Designing a nanobody against an archaeal SnoaL-like protein

The target, a SnoaL-like domain-containing protein from Archaea: MTAEATIEAYYDALRAGDPLYPFFAASESIVKFGITDQLAGYDEIRASLREQTDTTEDWTVESRQLRVSEHESTAWFSDDVLMAWRSTEDGEHREHETRWNGTLRRDDDDWQFVGMHVSTADADTTSGSATTRESTATGGTGER

The starting nanobody: EVQLVESGGGLVQAGGSLRLSCVASGITSSDRGMAWYRQPPGNERDWVATIFRKSTDYADSVKGRFTVSRDNAKNTLYLQMNSLEPEDTATYYCWDYRNHIWGQGTLVTVSS

Predicted structure:
């Protein structure tokens, strides 16, 4: 199994609203940066991704420039991804042009994420950055 | 080279129980993420339950009625299905998160 296939399966799970946390290494040393949050360690990643699944629906994920490099048991990737979803709490549609970067490790024959960073190129990242309303209640993602 | 084989499906009346099994070969780690999905007739596959390490999660529609578990010595994933409803009628598949491999499926029919 290739690292690219693992990344594509992650995108498919995101599109389907399926559990995402099993794609990550179960380690306290990993970090995931979302658009508005930082999740340190597997337990935080699992909790936040479960909240996201519970509060979002109708996902679109359009991978536009996936680049993957593999060397032995390590892989790294970058991508430009259009992400859109509907919040189940207020029914509002959200859409972001995002940039992804991340690292995977292969344990035997299985690839798992050991780091992931997602940022937005949208212009509204600084004007809303001080708000205290940026919580997991809105699906674990927001404008930053 | 990972292979998954589901079994235990069949015809059952509403309110009944079934236990599905998924025997995995080529898998040597007990910590792998695995899941059950189901495909109702004429519809797409829907997620049912996931087990990863000690954690389990369930779709809202089955929570409290279905239990996912595994026996590492037998390399087997189980789905205990209780209080079955006609809406649970589907082909049930097991899935391995790391290899992205499906089994052949086992049909469950719940009659009213």

In the starting model, the binder's CDR2 loop meets target Y21, P22, A26, Y42 and two helix arginines, R46 and R50. CDR3 reaches target P22, F23, D110 and the N-terminal region, while the framework rests against target D18 and P19. Residues are numbered sequentially along each chain, not by an antibody scheme.

All structures here are predicted, and every outcome is computed from them rather than measured. Each variant is made from and compared with the baseline, the best design so far.

1. D57->Q changes a CDR2 aspartate that lies against target Y21 and forms salt bridges with R46 and R50. The result is a predicted loss. No reliable pose emerges, but neutral glutamine cannot form salt bridges, so the missing charge is a likely cause.

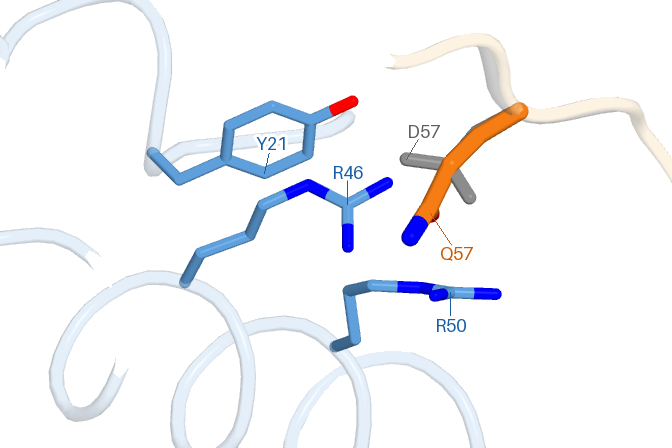
D57->Q overlaid on the baseline pose, with the old side chain in gray, the new one in orange and target Y21, R46 and R50 in blue. In every panel, a dashed line is a polar contact in that particular model; the text counts only contacts that most of the models share.

2. D57->Y puts an aromatic ring in place of the same arginine-pairing aspartate. The variant underperforms in silico and cannot be placed with confidence. Tyrosine can stack against arginine, but that apparently does not replace a negative charge here.

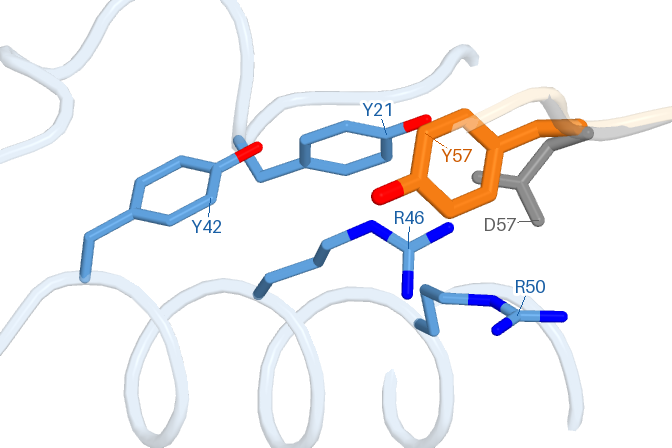
D57->Y overlaid on the baseline pose, with target Y21, Y42, R46 and R50.

3. Y97->I replaces the CDR3 tyrosine that rests on target P22 and F23. The modelled interface deteriorates. The new pose is uncertain, though a flat ring plausibly fits against proline and phenylalanine better than a shorter, branched side chain does.

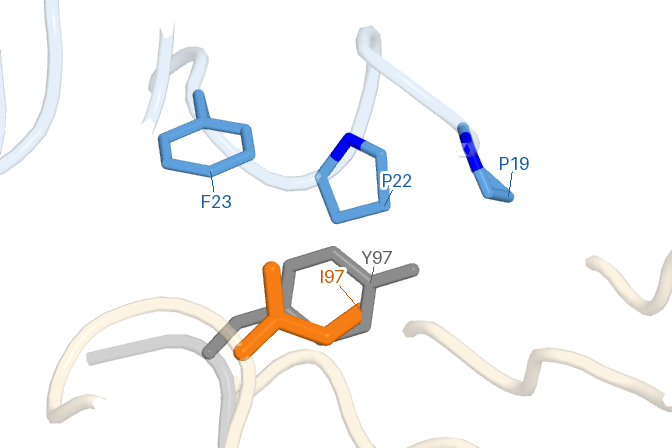
Y97->I beside target P19, P22 and F23.

4. F52->R exchanges a CDR2 phenylalanine that contacts target Y21, P22 and Y42. A predicted loss follows, with no dependable pose to inspect. A long, charged side chain may be hard to accommodate among these rings.

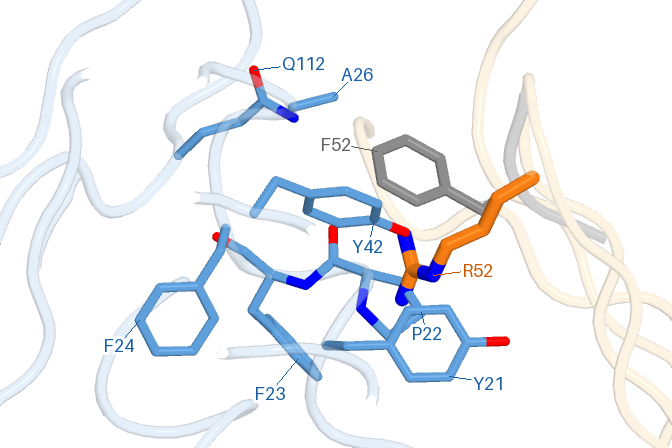
F52->R overlaid on the baseline pose, near target Y21, P22, F23 and Y42.

5. F52->N puts a small amide where that phenylalanine meets target Y21, P22 and Y42. The modelled interface improves, and this variant becomes the baseline. N52 hydrogen-bonds to target Y42 and the pose shifts: binder R32 now touches target D110, while binder K54 reaches target A26 and forms a salt bridge with E28. The benefit may come from both the hydrogen bond and the new seating.

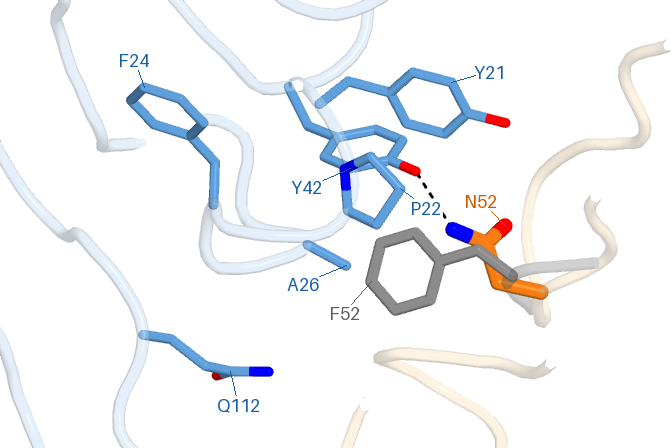
F52->N among target Y21, P22, A26 and Y42.

6. S29->V alters a CDR1 serine that only grazes target D110. This is a predicted loss. Valine finds no lasting partner, and contacts are traded elsewhere: target D110 loses binder R32 but gains a salt bridge with binder R98. These mixed changes offer no clear explanation.

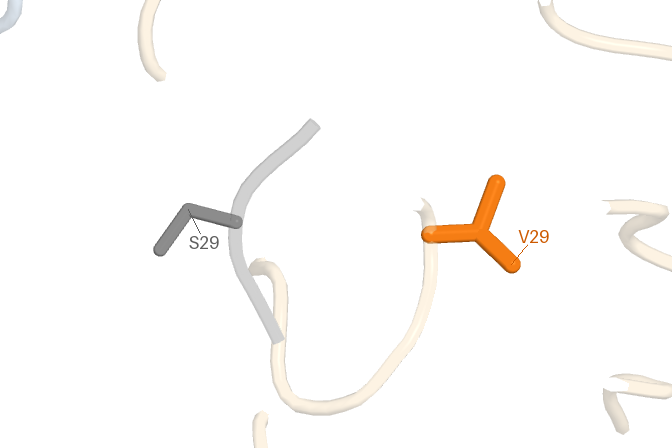
S29->V, with the earlier binder overlaid on the new pose and no target residue near enough to draw.

7. T50->R lengthens a CDR2 residue that lightly brushes target P19, Y21 and P22. The modelled interface deteriorates sharply, and no trustworthy pose remains. Arginine may crowd this spot, and it could bring positive charge too near the target's R46 and R50.

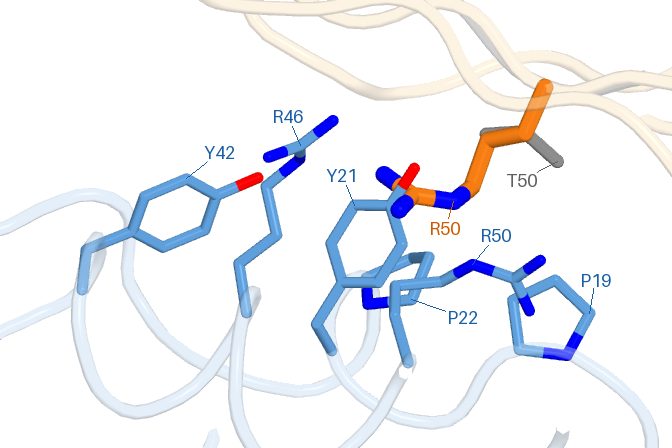
Binder T50->R overlaid on the baseline pose, with target P19, Y21, P22, R46 and R50.

8. R32->K swaps a CDR1 arginine that forms a salt bridge with target D110, touches P22 and Q112, and hydrogen-bonds to the backbone of P22 and W111. The prediction is essentially unchanged, so the baseline keeps arginine. Lysine preserves the D110 bridge and the W111 bond and touches target F23, suggesting that either positive side chain serves.

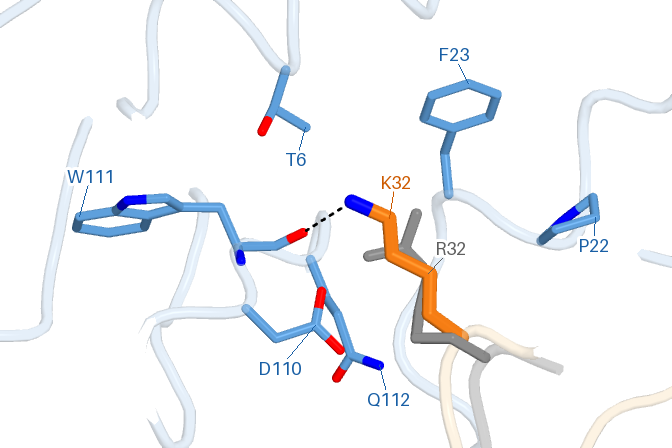
R32->K with target P22, F23, D110, W111 and Q112.

9. S55->D adds a negative charge where a CDR2 serine touches and hydrogen-bonds to target R46. The predicted gain is large, and the substitution joins F52->N in the baseline. D55 forms a salt bridge with R46, the probable source of the benefit. Binder N52 also settles against target Y21 and P22, and binder R53 against A26, although a few other contacts disappear.

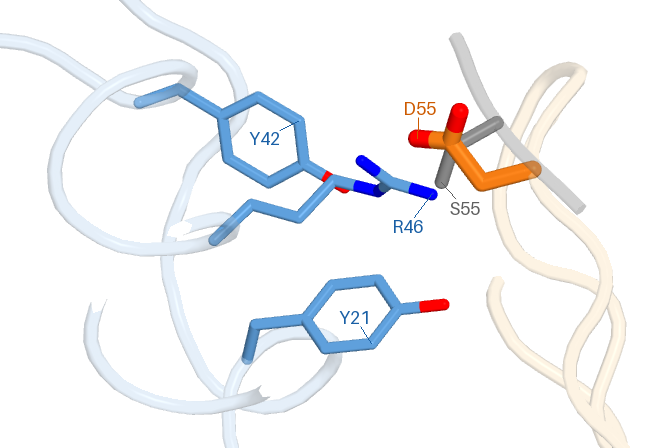
S55->D beside target Y21, Y42 and R46.

10. R53->L replaces the CDR2 arginine lying against target A26. It underperforms in silico by a wide margin. Leucine makes no stable contact, the pose moves, and binder N52 leaves target Y21 and P22. Binder K54 gains a salt bridge with target D43, evidently too little to compensate. R53 may help hold the loop in position.

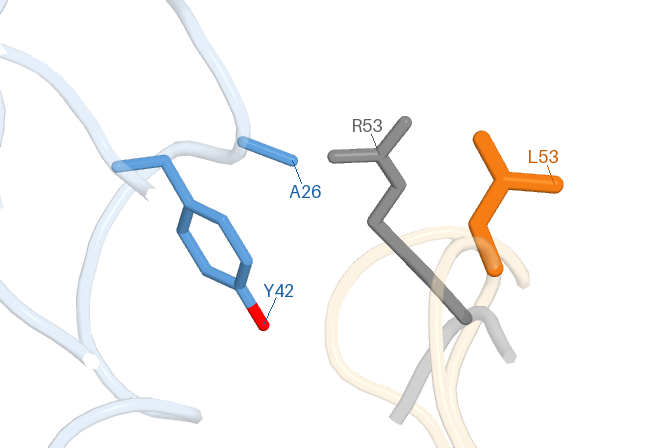
R53->L with target A26 and Y42.

11. D55->W trades the CDR2 aspartate paired with target R46 for a bulky aromatic. The outcome is a predicted loss. Tryptophan spreads over target Y21, D43 and R46, but the salt bridge is gone, and binder N52 and R53 lose their packing. The extra surface seems not to make up for the charge pair.

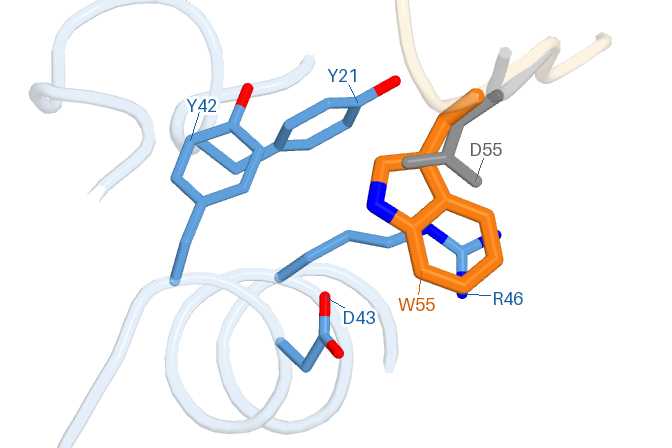
D55->W among target Y21, Y42, D43 and R46.

12. R98->H changes a CDR3 arginine that forms a salt bridge with target D107 and contacts D110 and Q112. A large predicted loss results. Histidine touches target D109 and D110 and hydrogen-bonds to the D109 backbone, but the bridge vanishes, as does packing by binder N52 and R53. This acidic target loop probably prefers a long, positive side chain to a shorter, mostly neutral one.

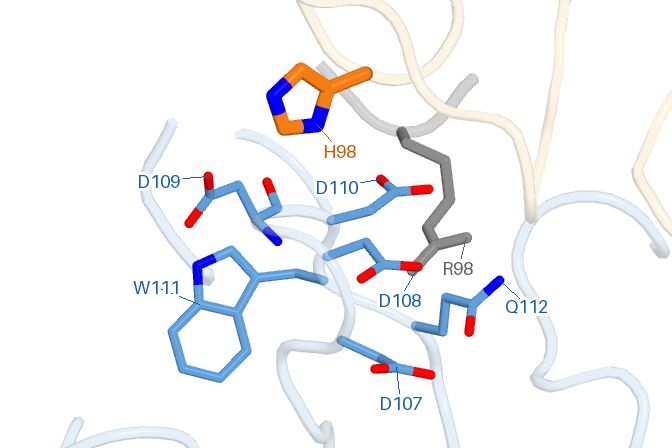
R98->H beside target residues D107 through Q112.

13. D55->G removes the binder side chain that pairs with target R46. The modelled interface deteriorates markedly. Glycine hardly reaches R46, packing by binder N52 and R53 is lost, and binder D31 ends up near the like-charged target D107. Added loop flexibility may compound the loss of the salt bridge.

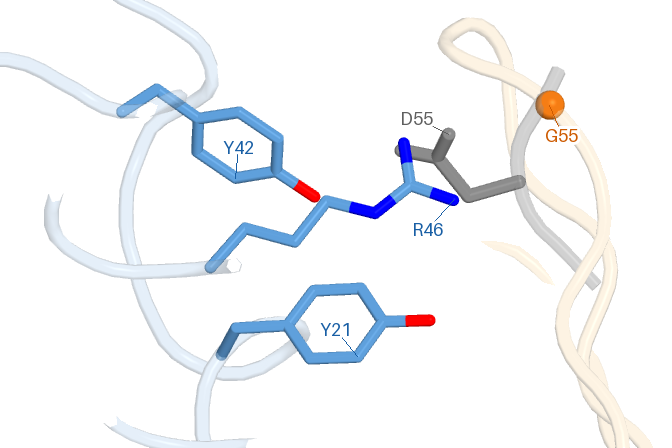
D55->G with target Y21, Y42 and R46.

14. D55->L replaces that same partner of target R46 with a nonpolar residue of similar shape. The variant underperforms heavily in silico. In a shifted pose, leucine touches target Y21 instead of R46, and binder N52 and R53 again lose their packing. Alongside serine, tryptophan and glycine, this points to charge as aspartate's main advantage.

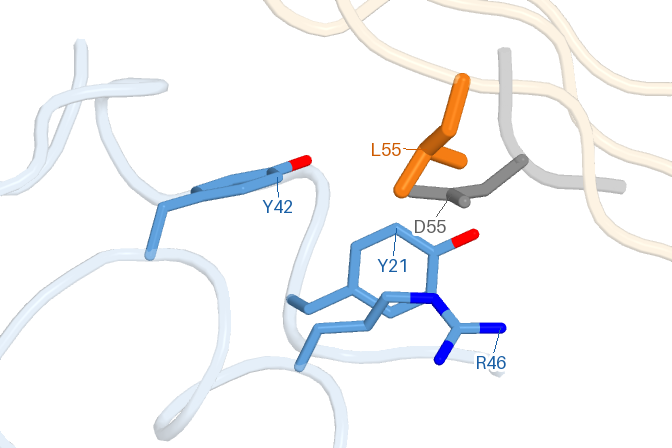
D55->L near target Y21, Y42 and R46.

15. N99->T alters a CDR3 asparagine in only faint contact with target M1, D109 and D110. It brings a predicted gain and is carried forward. Threonine sits against target M1, binder H100 reaches A5, binder Y97 hydrogen-bonds to the P19 backbone, and the backbone of binder T56 bonds to target R50. Binder D57 loses its packing against R50. The branched threonine may help seat CDR3, though the contacts do not single out one cause.

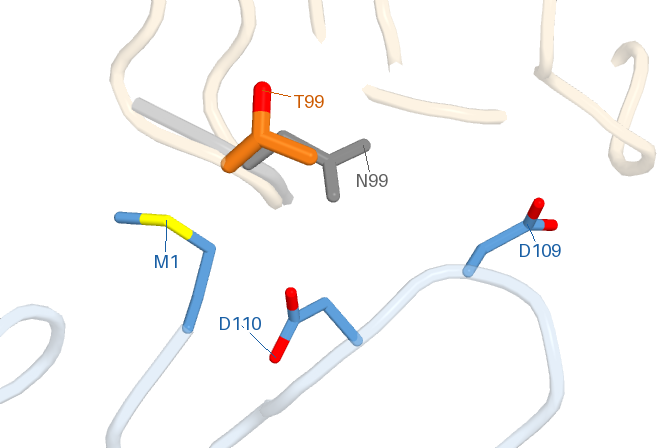
N99->T with target M1, D109 and D110.

The best design overall carries F52->N + S55->D + N99->T. It far outperforms the starting nanobody in silico, and its interface is predicted with confidence.

Its sequence: EVQLVESGGGLVQAGGSLRLSCVASGITSSDRGMAWYRQPPGNERDWVATINRKDTDYADSVKGRFTVSRDNAKNTLYLQMNSLEPEDTATYYCWDYRTHIWGQGTLVTVSS

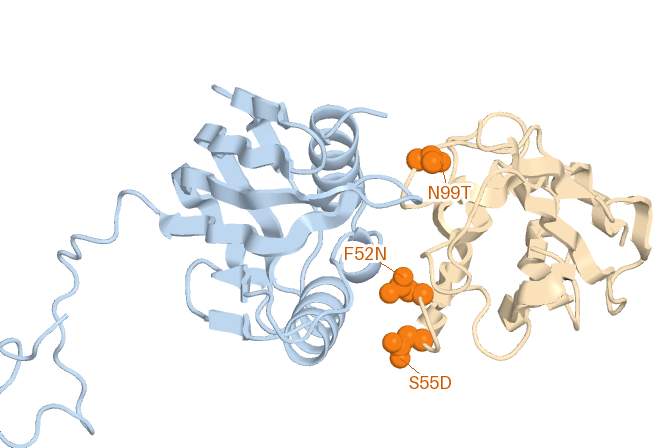
The final complex, with the target in pale blue, the binder in pale orange and the substituted side chains as orange spheres.

For this target, the predictions favor a binder that matches two oppositely charged patches and fits the ring-rich surface around Y21, P22 and F23. Target R46 and R50 call for aspartates at binder positions 55 and 57. The target's acidic loop, D107 to D110, calls for arginine at binder position 98 and accepts arginine or lysine at 32. In the final model, binder T28 and S29 add hydrogen bonds to that loop.

Against the target's rings, the models favor tyrosine at binder position 97 over P22 and F23, and asparagine at 52 to hydrogen-bond with Y42. They also prefer arginine at 53 beside target A26 and threonine at 99 beside M1. Binder Y37, W47, W95 and H100 contribute contacts, but no variant tests them.

The predictions argue against removing the charges at binder positions 55, 57 and 98, placing arginine at 50 or 52, and using branched hydrophobic residues at 29, 53 or 97.